The target is Elongin-C from Cryptosporidium.

Target sequence: MSENKAEEKLKYVTLISQEGDEFQVETRLTKHIPTLDEKQIKNKTITFDFITSKHMKRVIEYLEFKDNYISRKNNENINFNVDEDEALDLLIIADKLGL

Starting antibody Fv, numbered sequentially along each chain: VH: EVQLQQSGAELVRPGALVKLSCKASGFKFPKMPMHWVKQRPEQGLEWIGRIKPGDGKTIYDPKFQGKASITADTSSNTAYLQLSSLTSEDTAVYYCARRYPIEESEIDIYWGQGTSVTVSS VL: DIQMTQSPASLSVSVGETVTITCRASENIKESVAWYQQKQGKSPQLLVYAADILADGVPSRFSGSGSGTQYSLKINSLQSEDFGNYYCQHSPNTPQWTFGGGTKLEIK

The predicted pose of the binder on its target:
């Protein structure tokens, strides 16, 4: 009952990749991106011209991972795996995002 | 200055083919998808499809499969809508439209001025 | 495929009245909604995006609201220049767009 009401009241921000693909995430995840200011979040749409759609999926997975870790929902086996073929690109993106 | 400039009005015969253009200028993000929309006289807005200019990938509303073909030329920042086997049902105004991120603009979605296509015998 | 059901199809109202137009989505569209005004012979003009953010230059008598599957456009203190057609839109860049059926607003 209360979970359904909370889900309906969730607020979302749209993250747009360099190709224009849209990824709607809960606003609370943006608190993990220190380079964003309040104006960008208030406008609900944030475009990242340096992030491809493939990498955006990975960034969102990391944000969800970090959010769960901080919330203490699961303290076991807490690692975020990065494949060798994506590592350099994700490092560059993380640096630009302040992660 | 951000603009979507569409090609001029077309008067064409049934069964013919027409190719409409939409030139984008002033956009910081030239790879954003371009959308095409149809509006028959006194009717609502119908989405036709969209293209990602970077890789040319398209998606169409099923009603326009086989009717519409969307292409783009990234070197000229121009998208095209080709309509084939024209009938009176194709008489309409055709719009291009594109999202422009708010970073420097307060407008989220830009529309071209429209191109009138009239199919007459 | 997301469906957008817009109501009413038409309204005939007097200047100074308040109008509400609604749009129901077939699933949660997470506020990815735009509203347009279209005058005869002109391209659609953006009024609201992201459900409730007023586009630049749009008078404050216009407002958008909603979440989940239900969204609304409200026009307070209707002016004579507000007549025309209004459309809602589920407006993500990908995969596709969906328009509501439109609302014709006539002013007496």
């Amino acid at each position: 009952m209360s979970e359904n009401k909370a889900e309906e009241k969730l607020k979302y921000v749209t993250l747009i990749s360099q190709e224009g693909d849209e990824f709607q995430v809960e606003t609370r995840l943006t608190k993990h991106i220190p380079t964003l200011d309040e104006k960008q979040i208030k406008n609900k749409t944030i475009t990242f011209d340096f992030i491809t759609s493939k990498h955006m999926k990975r960034v969102i997975e990391y944000l969800e991972f970090k959010d769960n870790y901080i919330s203490r929902k699961n303290n076991e086996n807490i690692n975020f795996n990065v494949d060798e073929d994506e590592a350099l690109d994700l490092l560059i993106i993380a640096d630009k995002l302040g992660l | 200055e951000v603009q979507l400039q569409q090609s001029g009005a077309e008067l064409v015969r049934p069964g013919a083919l027409v190719k409409l253009s939409c030139k984008a200028s002033g956009f910081k993000f030239p790879k954003m998808p371009m959308h095409w929309v149809k509006q028959r006289p006194e009717q609502g807005l119908e989405w036709i499809g969209r293209i990602k200019p970077g890789d040319g990938k398209t998606i169409y509303d099923p009603k326009f499969q086989g009717k519409a073909s969307i292409t783009a030329d990234t070197s000229s920042n121009t998208a095209y809508l080709q309509l084939s086997s024209l009938t009176s049902e194709d008489t309409a105004v055709y719009y291009c439209a594109r999202r422009y991120p708010i970073e420097e603009s307060e407008i989220d979605i830009y529309w071209g001025q429209g191109t009138s296509v009239t199919v007459s015998s | 495929d997301i469906q957008m059901t817009q109501s009413p199809a038409s309204l005939s109202v007097s200047v100074g009245e308040t109008v509400t137009i609604t749009c129901r989505a077939s699933e949660n569209i997470k506020e990815s909604v735009a509203w347009y005004q279209q005058k005869q012979g002109k391209s659609p003009q953006l009024l609201v995006y992201a459900a409730d953010i007023l586009a630049d230059g749009v008078p404050s008598r216009f407002s958008g609201s909603g979440s989940g599957t239900q969204y609304s456009l409200k026009i307070n203190s209707l002016q004579s220049e507000d007549f025309g057609n209004y459309y809602c839109q589920h407006s993500p860049n990908t995969p596709q767009w969906t328009f509501g059926g439109g609302t014709k607003l006539e002013i007496k």

Every structure and effect here is computed, so each verdict comes from a prediction and not from an assay.

As a result of heavy-chain E104P, predicted affinity is lost relative to the starting design. E104, in CDR-H3, has no stable target contact, and the proline variant cannot be placed reliably. The contacts do not explain why.

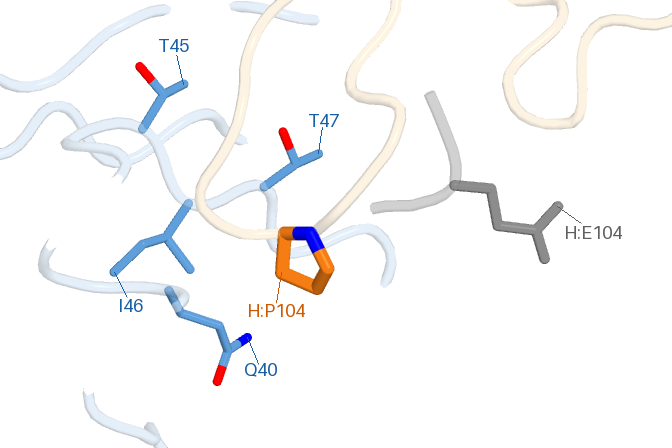
Heavy-chain E104P overlaid on the earlier pose near target Q40 and T45–T47, with the old side chain gray, the new one orange and target residues blue. These views use one predicted model apiece and draw its polar contacts as dashes; only those that persist from model to model count as bonds in the text.

In the presence of heavy-chain R99K+Y100E and light-chain P92V, predicted binding appears enhanced, making this the running best. K99 keeps the salt bridge to target E22 and adds packing against it, while position 100 still has no stable contact. In CDR-L3, V92 rests against target Q24, and N93 moves its hydrogen bonding from E22 to Q24. No mutation can be credited alone.

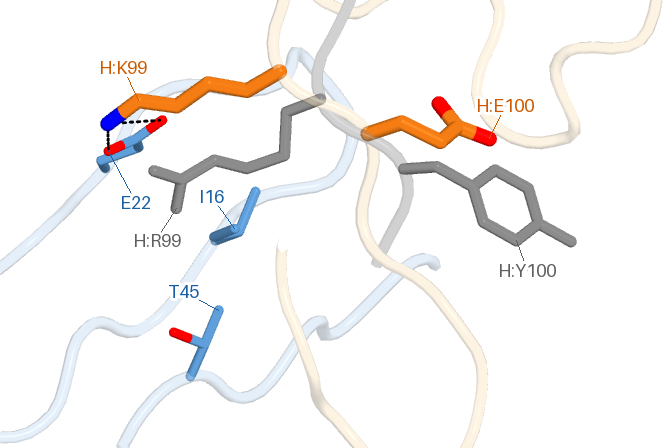
Heavy-chain R99K+Y100E near target I16, E22 and T45.

Heavy-chain K52V weakens predicted binding. The CDR-H2 lysine forms a salt bridge with target D21, whereas valine only grazes target E19. Heavy-chain R50 takes over the bridge, but this acidic patch apparently still prefers a long, positive side chain at 52.

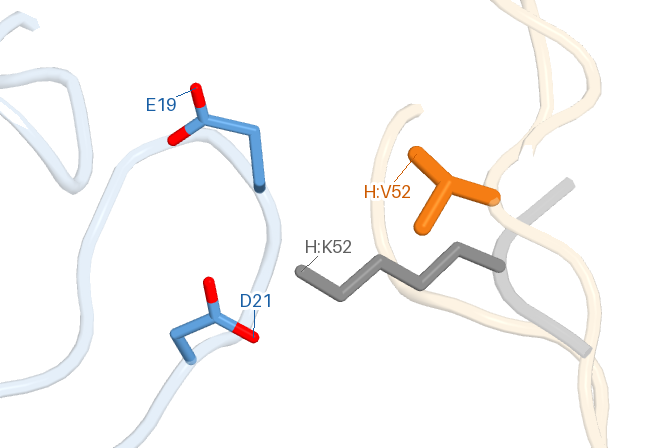
Heavy-chain K52V near target E19 and D21.

Predicted affinity for the candidate with heavy-chain F29I+S105G and light-chain Y49S goes down. G105 gains backbone hydrogen bonding with target T45, but I29 loses the phenylalanine's contact with target T47, and S49 makes no stable contact. Light-chain E31 and A50 also lose their polar links to target K44, so the losses plausibly outweigh the gain.

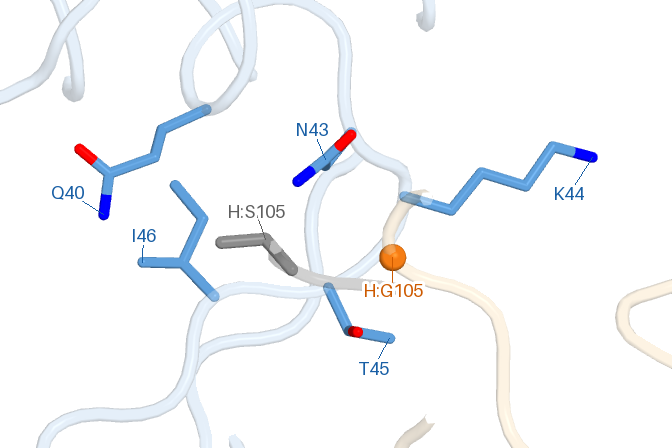
Heavy-chain S105G near target Q40 and N43–I46.

For heavy-chain M32L with light-chain A50S, the prediction is no real departure from the running best, which is retained. L32 leaves target I16 and G20 for E19, and heavy-chain R50 replaces K52 in bridging target D21. S50 keeps the backbone hydrogen bond to target K44, though not the packing. The contacts seem to be traded without net benefit.

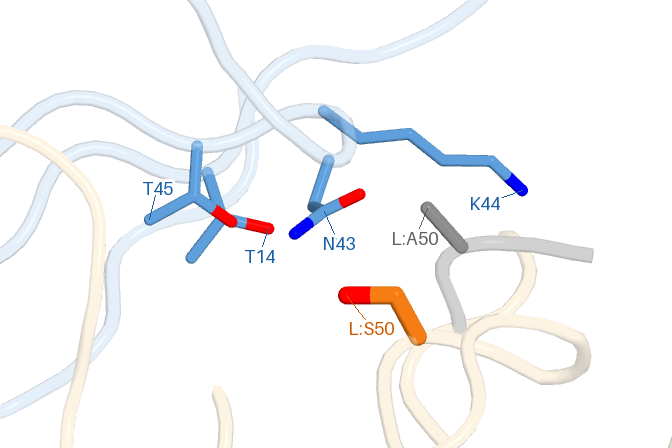
Light-chain A50S near target T14 and N43–T45.

As a result of heavy-chain K99N+S105D and light-chain A50G, modelled affinity falls. Neutral N99 offers target E22 a hydrogen bond in place of a salt bridge, and G50 lacks the methyl group that rested against target K44. D105 gains a hydrogen bond to target N43, apparently too little to compensate.

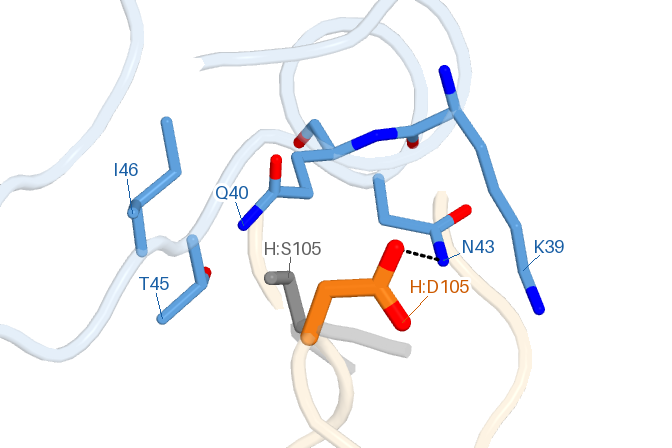
Heavy-chain S105D near target K39, Q40, N43 and T45.

In the presence of heavy-chain E104P, now on the background with K99, E100 and light-chain V92, predicted binding appears enhanced, and the candidate becomes the running best. Proline merely brushes target Q40, where glutamate had no stable contact, so the benefit may lie in loop shape. The same mutation hurt the starting design, showing how much background can matter.

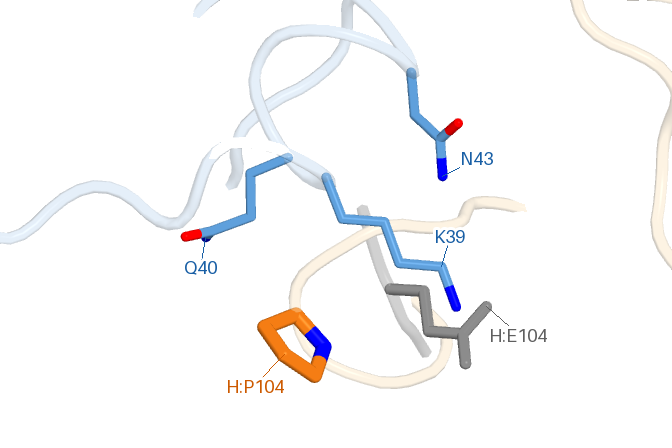
Heavy-chain E104P near target K39, Q40 and N43.

Heavy-chain S105R+E106R with light-chain S91R greatly weakens predicted binding, leaving no reliable pose. S105 had fitted against target K39 and Q40 and hydrogen-bonded through backbone to N43, while the other positions made only glancing contacts. Bulky positive side chains may crowd this helix and repel K39.

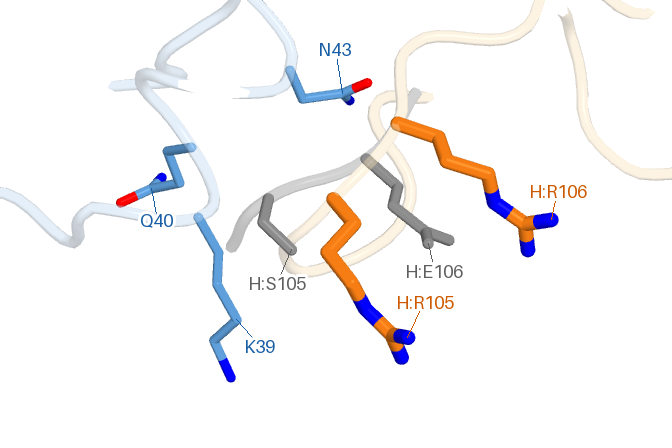
Heavy-chain S105R+E106R near target K39, Q40 and N43.

Predicted affinity for the light-chain D52E+S91G candidate drops sharply, and its placement is uncertain. D52, in CDR-L2, had formed a salt bridge with target K44, and S91 had skimmed target E22. Glutamate preserves the charge, so its extra length or the glycine's flexibility may be responsible.

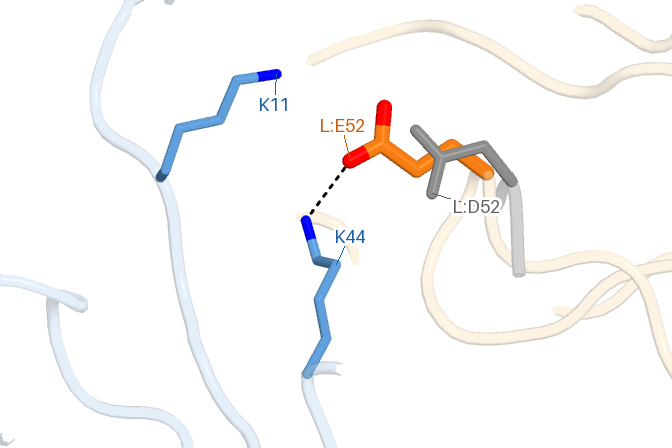
Light-chain D52E near target K11 and K44.

For heavy-chain P101S with light-chain D52H, the prediction is a steep decline from the running best, without a dependable pose. The pair removes both a rigid ring lying against target T47 and an acid paired with target K44. Either loss could matter.

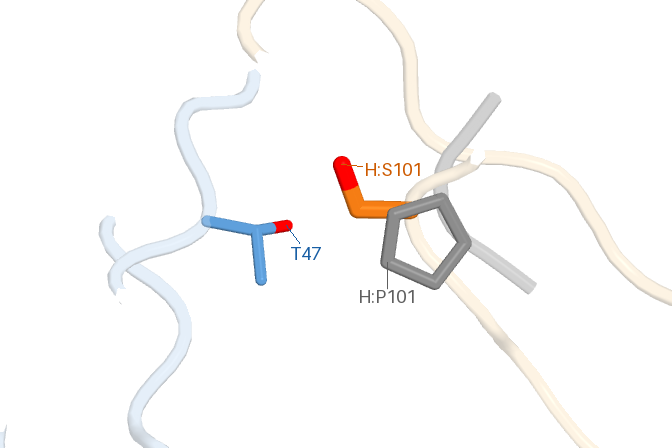
Heavy-chain P101S overlaid on the earlier pose near target T47.

As a result of heavy-chain R50E+K99H, much predicted affinity is lost and no pose is trustworthy. R50 had lain near target D21, and K99 had bridged target E22. An acid and a mostly neutral histidine are probably poor partners for these neighboring negative charges.

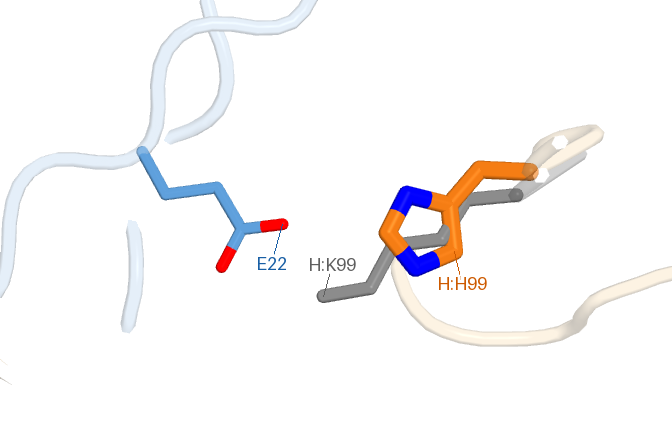
Heavy-chain K99H overlaid on the earlier pose near target E22.

In the presence of heavy-chain S105G+I107F and light-chain D52W, modelled binding appears greatly diminished, and the complex cannot be placed with confidence. The original residues had met the target's K39–N43 helix, T45 and K44, respectively. Tryptophan cannot form a salt bridge, and phenylalanine may fit poorly against T45, but the causes cannot be separated.

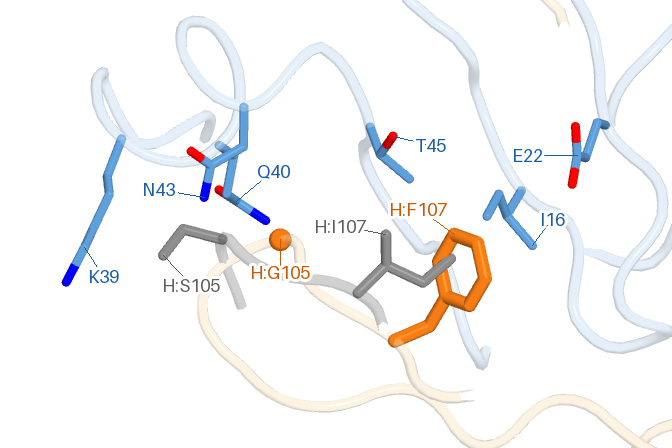
Heavy-chain S105G+I107F near target I16, E22, Q40, N43 and T45.

Heavy-chain P101Y+S105W severely weakens predicted binding. Y101 leaves target T47 to lie against I16 and T45 and hydrogen-bond to E22. W105 covers target K39, Q40 and N43 but loses the backbone hydrogen bond to N43. Added contact is no guarantee of improvement, perhaps because large rings distort CDR-H3.

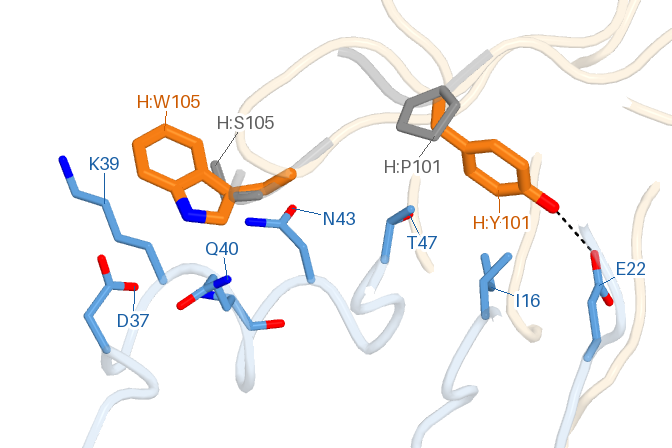
Heavy-chain P101Y+S105W near target I16, E22, K39, Q40, N43 and T47.

Predicted affinity for the candidate with heavy-chain F29H and light-chain A50D goes far down. H29 loses the phenylalanine's contact with target D49. D50 keeps the alanine's contacts with target K44 but brings a negative charge close to target E22, a likely repulsion.

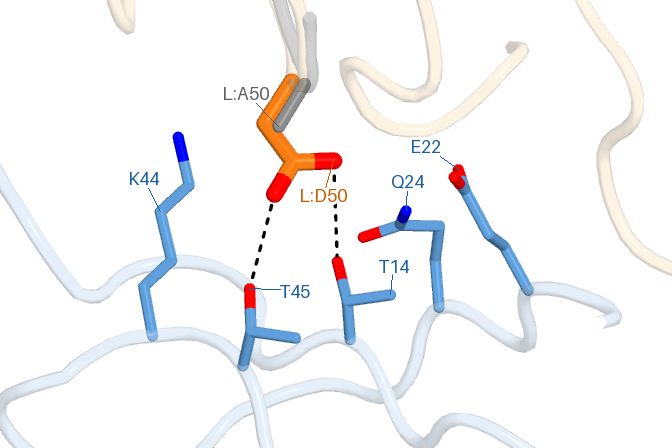
Light-chain A50D near target E22, K44 and T45, with the old binder overlaid on the new pose.

For heavy-chain E106G with light-chain V92T, the prediction is an improvement, and the pair is carried into the running best. Where E106 only grazed target N43, G106 makes a backbone-to-backbone hydrogen bond with target T45, perhaps because glycine lets the loop approach that strand. T92 lightly touches target E22 and Q24, where V92 no longer had a stable contact. Light-chain Y49 also gains a hydrogen bond to the backbone of target N43. Neither mutation is tested alone.

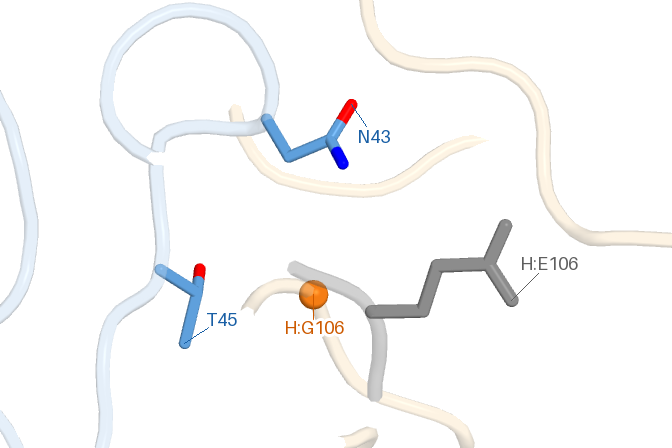
Heavy-chain E106G near target N43 and T45.

As a result of light-chain A50Y, predicted affinity falls steeply. Tyrosine reaches target E22 and T45 but gives up the alanine's backbone hydrogen bond and packing with K44. The pose shifts, and heavy-chain M32, P33 and K52 lose contacts with target I16, G20 and D21. The ring is probably too large for this spot.

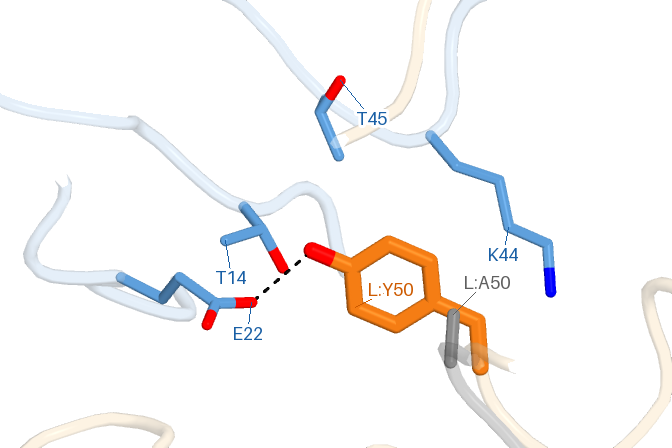
Light-chain A50Y near target E22, K44 and T45, with the old binder overlaid on the new pose.

In the presence of heavy-chain K99H+P101H, predicted binding appears diminished. H101 keeps contact with target T47 and adds a hydrogen bond, but H99 reduces the salt bridge with target E22 to a hydrogen bond. Losing that charge, the proline's rigidity or both may explain the result.

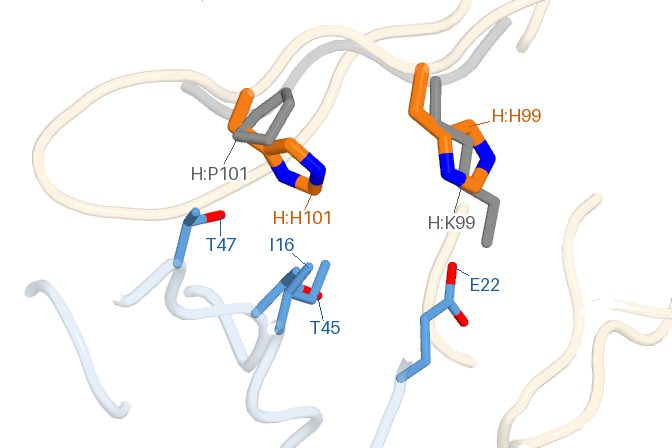
Heavy-chain K99H+P101H near target I16, E22, T45 and T47.

Light-chain I53F+S91Q weakens predicted binding. F53 rests against target N43 instead of K44, and Q91, like the serine, makes only marginal contact around target E22. Lost packing against the lysine may contribute.

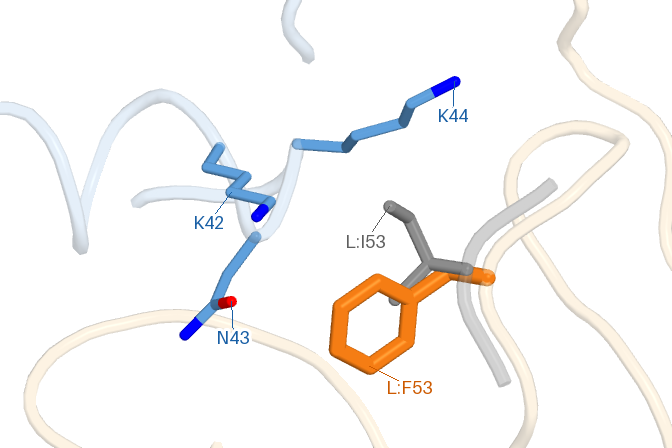
Light-chain I53F near target K42, N43 and K44.

The overall best carries heavy-chain R99K+Y100E+E104P+E106G and light-chain P92T. It is predicted to bind far better than the starting design, with a confidently modelled interface.

Final sequence: VH: EVQLQQSGAELVRPGALVKLSCKASGFKFPKMPMHWVKQRPEQGLEWIGRIKPGDGKTIYDPKFQGKASITADTSSNTAYLQLSSLTSEDTAVYYCARKEPIEPSGIDIYWGQGTSVTVSS VL: DIQMTQSPASLSVSVGETVTITCRASENIKESVAWYQQKQGKSPQLLVYAADILADGVPSRFSGSGSGTQYSLKINSLQSEDFGNYYCQHSTNTPQWTFGGGTKLEIK

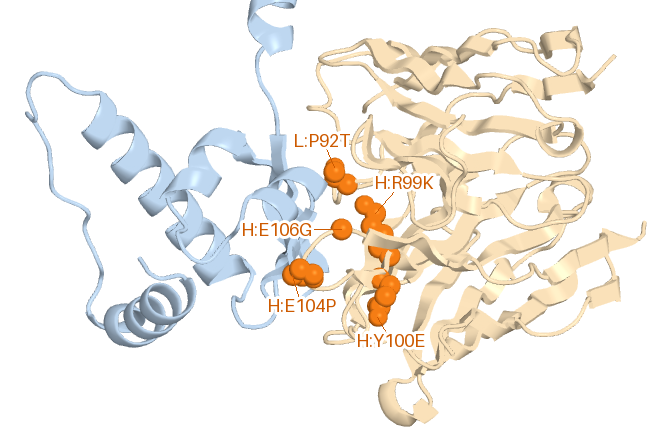
The final complex, with the target pale blue, the binder pale orange and side chains that differ from the start as orange spheres.

Against this target, the predictions favor matching charge on each side of the site. Target D21 and E22 are best met by positive side chains, here heavy-chain K52 and K99. Target K11 and K44 pair with acids at light-chain 31 and 52, and every candidate replacing D52 fares far worse, though always alongside other mutations. Target K44 also suits a small residue at light-chain 50, alanine or possibly serine, with aliphatic I53 nearby.

Between these charged patches, the predictions favor a compact CDR-H3: P101 against target T47, P104 (on a suitable background) and S105 against the helix at Q40, and G106 and I107 along T45. Heavy-chain F29, M32 and P33 add nonpolar contact with target T47, I16 and G20. The changes to avoid are neutral replacements for the salt-bridging lysines, new acids close to target D21 or E22, and bulky side chains at light-chain 50 or, judging from combined mutations, heavy-chain 101 and 105.